The target is the lasso peptide biosynthesis B2 protein from Sphingomonadales, or possibly one domain of it: MLARPFNVIRKLLGGARWAFEATIMLAAARFLIKFVPFRYWRKWLGDVAESSGPFHQNEKLDPDRARFVGIWVRRAAGKVPFDAVCLPQAMAGRWMLKRRGLAGRITIGARANDDDRNALFHAWLMHGDQCLTGQHERDTYKAFVRSEPQS

The starting design is a 63-residue minibinder with four helices: MTVEEIMEMFSKMSDDELKEYFKKLVERLEKEGNKEDLKILKQFGPEENLFFMIRDVIRKIQQ

The site combines target strands bearing Ile108, Leu120 and Phe121, helices bearing Phe38, Arg42 and Leu87, and loops around Val85, Arg117 and Phe144. All structures and binding effects here are computed, and none has been tested by experiment. Substitutions are always in the binder, and each design is built on and compared with the reference, meaning the best design so far.

## Design 1: M53W+K60L+I61M

In binder helix 4, Met53 rests against target Phe38 and Ile108, Lys60 makes a backbone hydrogen bond to target Arg146, and Ile61 touches target Phe144 and Val145. The design scores below the reference. It has no reliable modeled pose, so crowding by tryptophan is only one possible cause.

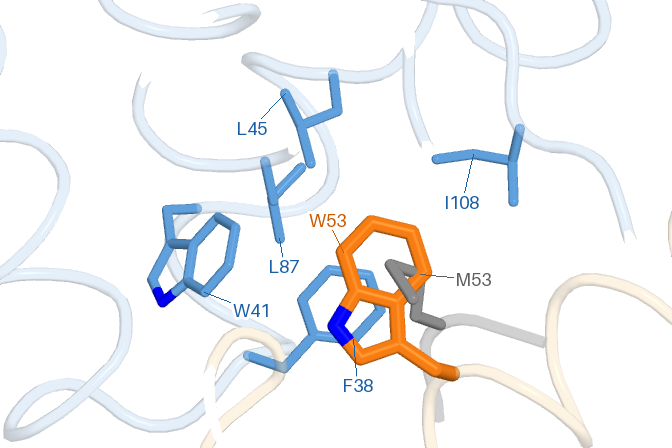
M53W near target Phe38, Trp41 and Ile108, with the old side chain gray, the new one orange and target residues blue. Dashes in these pictures mark polar contacts in a single prediction; only those that persist from model to model count as bonds in the text.

## Design 2: V57M

Val57, also in binder helix 4, lies against target Val48 and Phe144. Predicted binding is essentially unchanged, and valine stays. Methionine reaches target Ile108 as well, but binder Lys60 loses its hydrogen bond to target Arg146, so gain and loss may cancel.

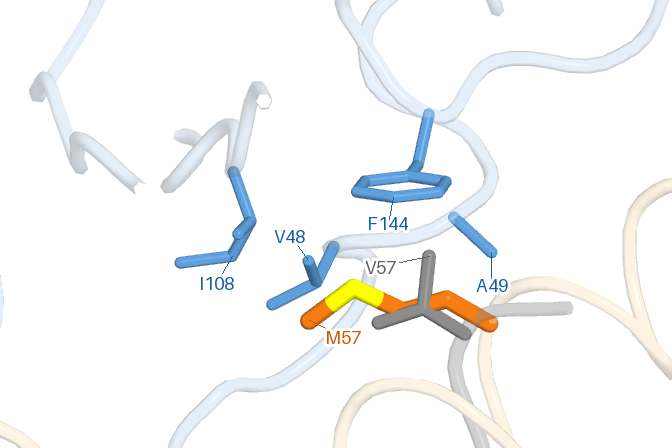
V57M with target Val48, Ile108 and Phe144.

## Design 3: V3S

Near the start of binder helix 1, Val3 touches target Ala110 and Lys142. Serine ranks better, and this design becomes the reference. Ser3 keeps only the Lys142 contact, while binder Ile6 picks up target Ala110. A small polar residue may suit this helix end when a neighbor can take over the packing.

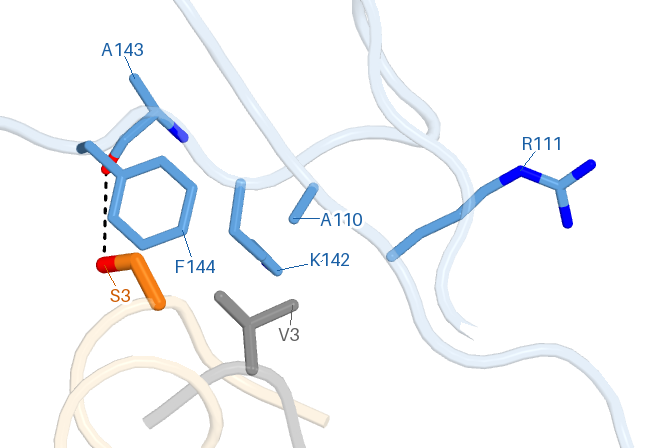
V3S with target Ala110 and Lys142.

## Design 4: Y21S+D56N+I61T

Tyr21 in binder helix 2 hydrogen-bonds to the target backbone at Arg117 and Ala119. In helix 4, Asp56 forms a salt bridge with target Arg42, and Ile61 lies along target Phe144 to Arg146. Predicted binding is greatly reduced, and the binder cannot be placed with confidence. Losing tyrosine's reach, a negative charge and hydrophobic surface could each contribute.

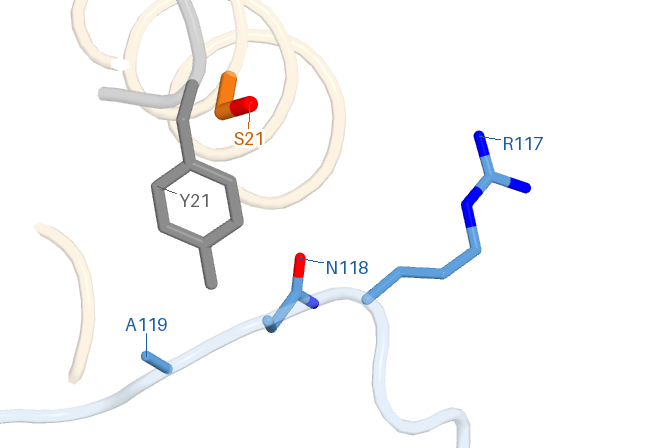
Y21S, overlaid on the reference pose, with target Arg117, Asn118 and Ala119.

## Design 5: N49F

Asn49, early in binder helix 4, sits against target Phe38. Phenylalanine scores far below the reference. No dependable pose emerges, but a large ring plausibly fits poorly beside the target backbone, where a small amide can offer hydrogen bonds.

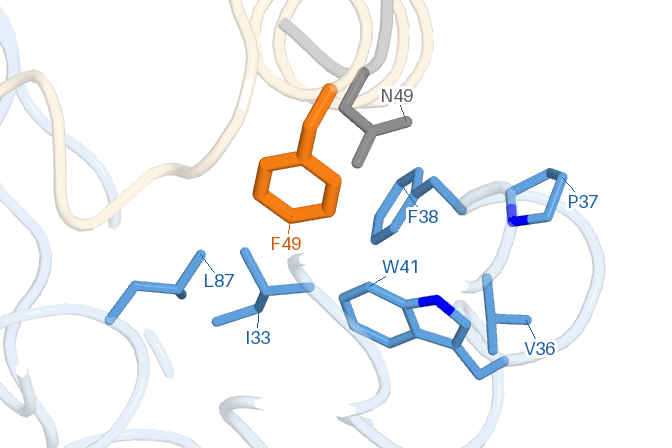
N49F with target Ile33, Val36 and Phe38.

## Design 6: I61V

Ile61, at the end of binder helix 4, contacts target Phe144, Val145 and Arg146. Valine is predicted to strengthen binding and joins V3S in the reference. It keeps the first two contacts, while farther away binder Asn49 gains a hydrogen bond to the backbone of target Val36 and binder Pro46 meets target Lys34. The shorter side chain may let the whole helix settle more favorably.

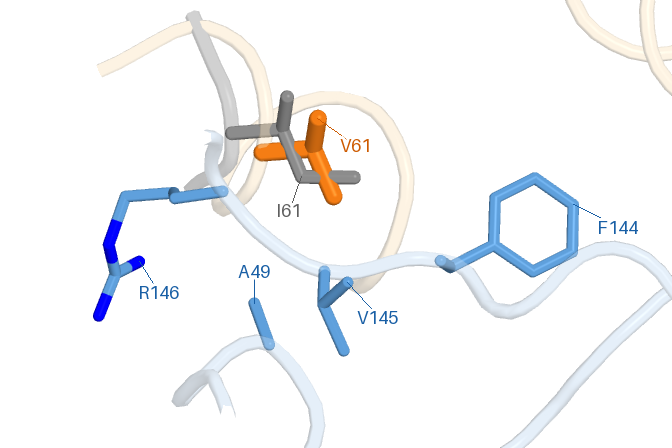
I61V with target Phe144, Val145 and Arg146.

## Design 7: M7E+M53I+D56E

Binder Met7 touches target Lys142 and Phe144, binder Met53 touches target Phe38 and Leu45, and binder Asp56 contacts Phe38 while pairing with target Arg42. The combination ranks worse. Glu7 has no lasting contact, Ile53 keeps only Phe38, and Glu56 keeps only the salt bridge. Thinner packing is a likely cause, though this design cannot say which position matters.

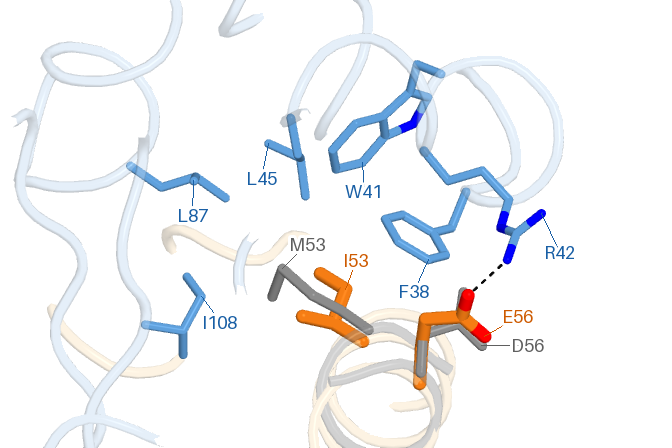
M53I+D56E with target Phe38, Arg42 and Leu45.

## Design 8: D56E

Here binder Asp56, the partner of target Phe38 and Arg42, changes alone. The substitution is predicted to weaken binding. Glutamate retains both contacts, so they do not explain the drop. Its extra flexibility may carry a cost, as may binder Arg59 now lying near the like-charged target Arg42, although binder Lys60 is no longer close to it.

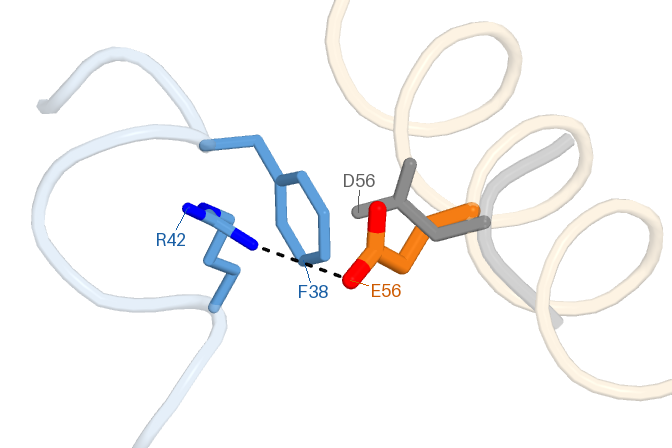
D56E with target Phe38 and Arg42.

## Design 9: M7E

Met7 in binder helix 1 lies across target Lys142 and Phe144. With glutamate as the only change, predicted binding is reduced. Glu7 touches just Phe144, and a carboxylate is probably a poorer cover for that ring than methionine. Two of the substitutions in design 7 are thus unfavorable by themselves.

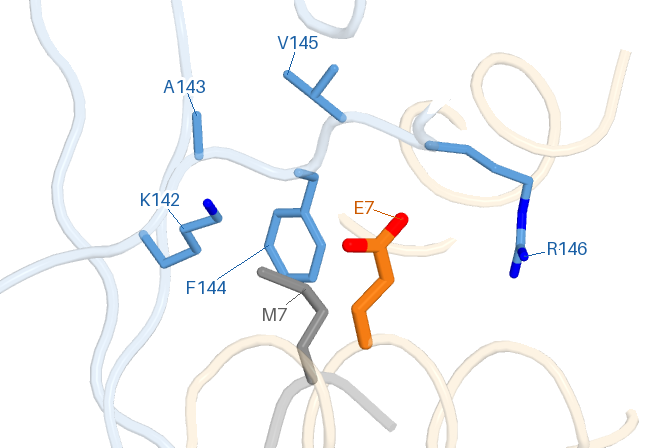
M7E with target Lys142 and Phe144.

## Design 10: D37I

Asp37 in binder helix 3 hydrogen-bonds to target Asn113 and leans on target Leu120. Isoleucine scores below the reference. It preserves the leucine contact but cannot make the hydrogen bond, suggesting that added hydrophobicity does not repay the loss of a polar partner here.

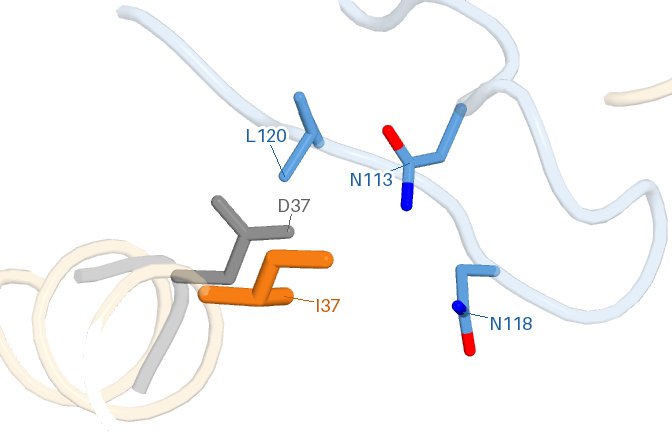
D37I with target Asn113 and Leu120.

## Design 11: F22Y

From binder helix 2, Phe22 meets target Phe121. Adding a hydroxyl is predicted to diminish binding. Tyr22 makes no consistent target contact, and binder Leu41 also loses Phe121. The polar tip may be hard to accommodate in this hydrophobic cluster.

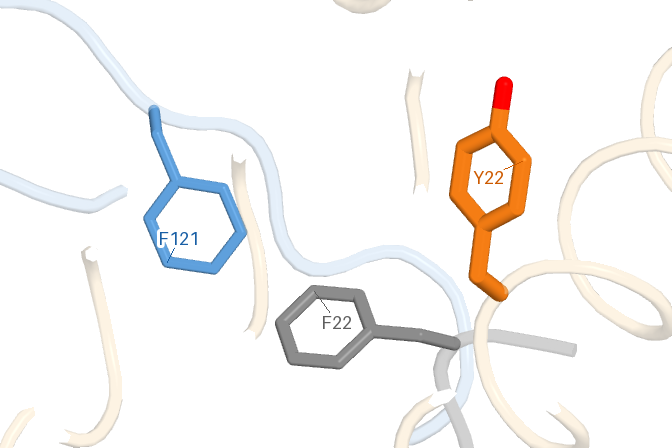
F22Y with target Phe121.

## Design 12: F44Q

Phe44 in binder helix 3 nestles among target Cys86, Leu87, Phe121, His122 and Ala123. Glutamine ranks worse. The binder shifts on the target, and Gln44 touches target Ile33 instead. The ring probably anchors the pose by filling a pocket that a flexible polar side chain suits poorly.

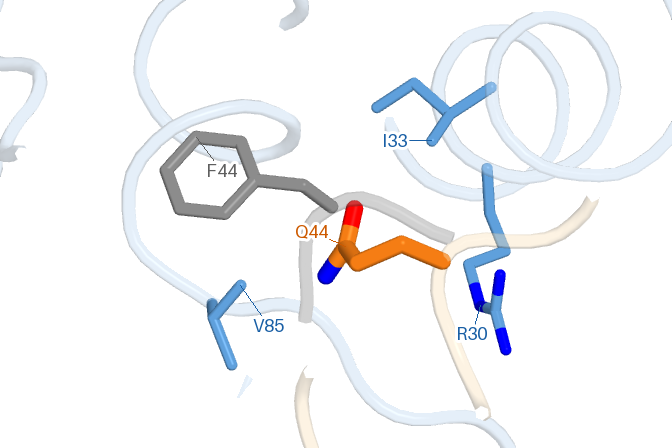
F44Q, with the previous binder overlaid on the new pose, near target Arg30, Ile33 and Val85.

## Design 13: V61A

Binder Val61 touches target Phe144 and Val145. Alanine scores about level with the reference, which keeps valine. Both contacts survive, so a small side chain appears sufficient at this end of helix 4.

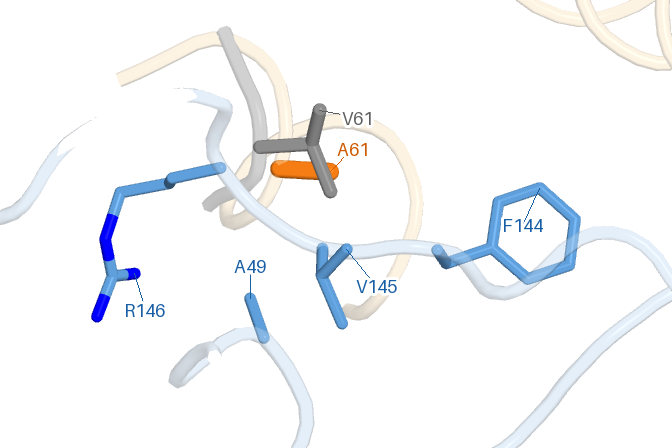
V61A with target Phe144 and Val145.

## Design 14: D37F+F44Q+N49A

Binder Asp37 bonds to target Asn113, binder Phe44 fills the pocket by target Leu87 and Phe121, and binder Asn49 hydrogen-bonds to the target backbone at Ile33, Val36 and Phe38. The design ranks far worse and yields no trustworthy pose. F44Q alone costs less, so removing the hydrogen-bonding groups at the other two positions likely adds to the damage.

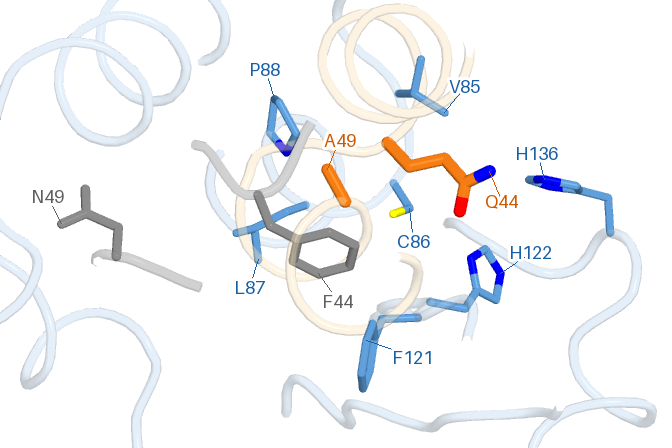
F44Q+N49A, overlaid on the reference pose, with target Cys86, Leu87 and Phe121.

## Design 15: F10E+N34G+Q63F

Phe10 in binder helix 1 covers target Ala119 and Phe121. In the binder's loops, Asn34 has no stable target contact and Gln63 only grazes target Arg146. Predicted binding is sharply reduced. None of the new residues holds a target contact. Replacing an interface ring with a charge is the most obvious suspect, but the loop substitutions cannot be excluded.

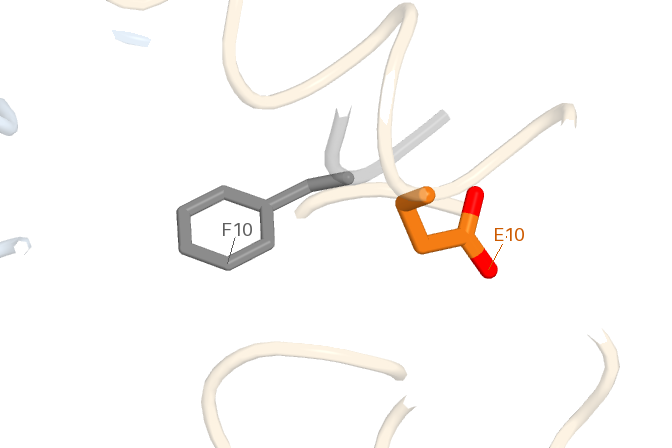
F10E, with the previous binder overlaid on the new pose and no target residue near enough to draw.

## Design 16: R28S+K39F+K60Q

Arg28 in binder helix 2 hydrogen-bonds to target Asn118 and the backbone of target Arg117, whose charge it shares. Lys39 in helix 3 forms a salt bridge with target Asp83. Binder Lys60 has a backbone hydrogen bond to target Arg146 but lies near the positive target Arg42. Together the substitutions are predicted to boost binding, and all three enter the reference.

Ser28 just brushes Asn118, Phe39 rests on target Asp83 and Val85, and Gln60 bonds to the backbone of target Val48. Less charge repulsion and new packing may outweigh the lost polar bonds, though the separate contributions are unknown.

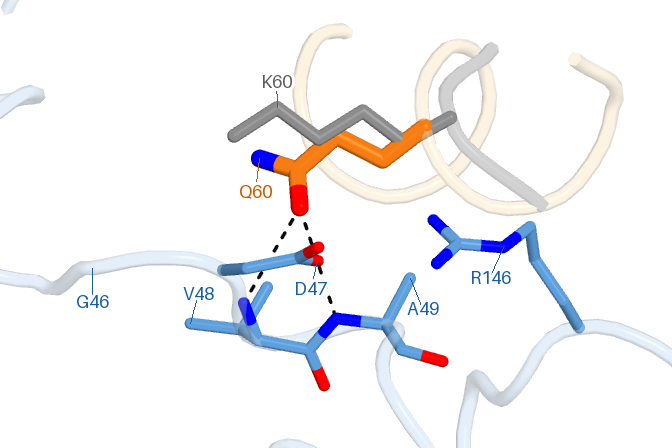
K60Q with target Asp47, Val48 and Arg146.

## Design 17: F22M+F52Y+M53I

Binder Phe22 contacts target Phe121. Binder Phe52 and Met53 share target Phe38, with Met53 also reaching target Leu45 and Ile108. This design scores above the reference and replaces it. Met22 keeps Phe121, Tyr52 keeps Phe38, and Ile53 touches target Phe38 and Trp41. Binder Phe44 and Leu50 gain target Ile108 and Phe121, respectively. The hydrophobic cluster may fit better as a whole, but no single substitution can take the credit.

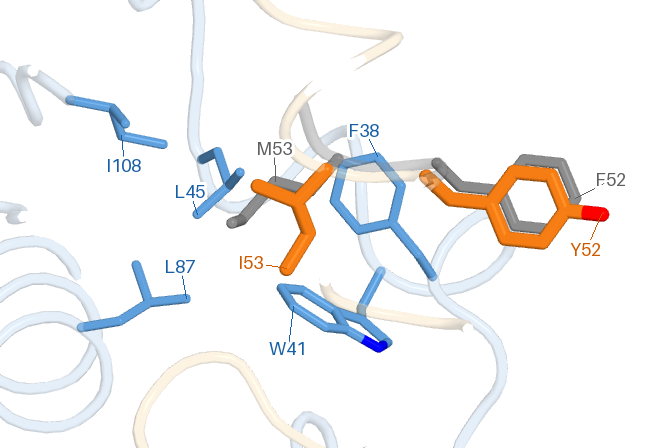
F52Y+M53I with target Phe38, Trp41 and Ile108.

## Design 18: N49I

Binder Asn49 still hydrogen-bonds to the target backbone at Ile33, Val36 and Phe38. Isoleucine ranks far worse and is not kept. It touches target Phe38 and Trp41 but makes none of those bonds. Taken with N49F, this suggests that hydrophobic packing cannot replace the amide.

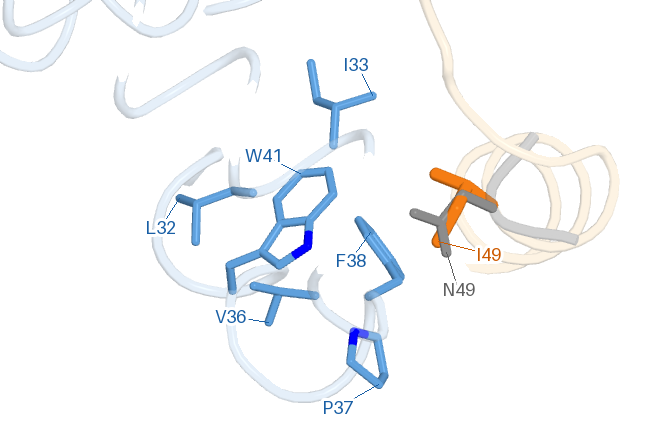
N49I with target Ile33, Val36, Phe38 and Trp41.

## The final design and the target's preferences

Design 17 is the best overall. It carries V3S+F22M+R28S+K39F+F52Y+M53I+K60Q+I61V, ranks far better than the start and has a confidently predicted interface.

Its sequence is: MTSEEIMEMFSKMSDDELKEYMKKLVESLEKEGNKEDLFILKQFGPEENLFYIIRDVIRQVQQ

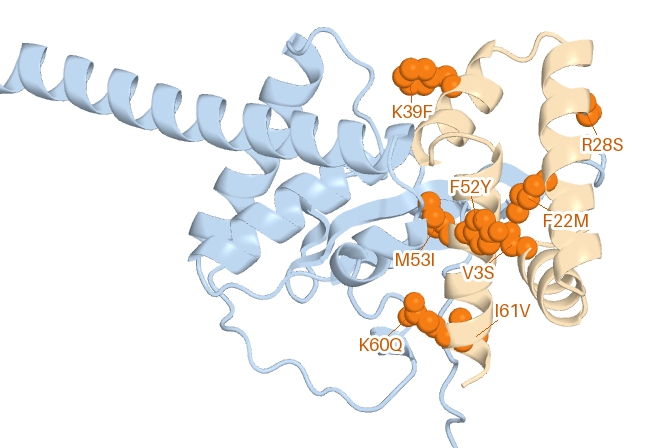
The final complex, with the target pale blue, the binder pale orange and side chains that differ from the start as orange spheres.

The predictions favor a hydrophobic center over target Phe121 and Phe144. On the binder, this means phenylalanine at 44, methionine at 7, probably phenylalanine at 10, and a nonpolar residue such as methionine or phenylalanine at 22. An aromatic residue at 52 and methionine or isoleucine at 53 cover target Phe38. Near the binder's ends, small residues do well: serine at 3, and valine or alanine at 61.

Around that center, the predictions favor short polar side chains with specific partners. Binder Asn49 against the target backbone is the clearest case, followed by Asp37 facing target Asn113 and Asp56 paired with target Arg42. Neutral residues at binder positions 28 and 60, near target arginines, together with phenylalanine at 39, are supported only as a set. The changes to avoid, on these predictions, are hydrophobic replacements at 49 or 37, a longer acid at 56, tyrosine at 22, and polar or charged replacements at 7, 44 and probably 10.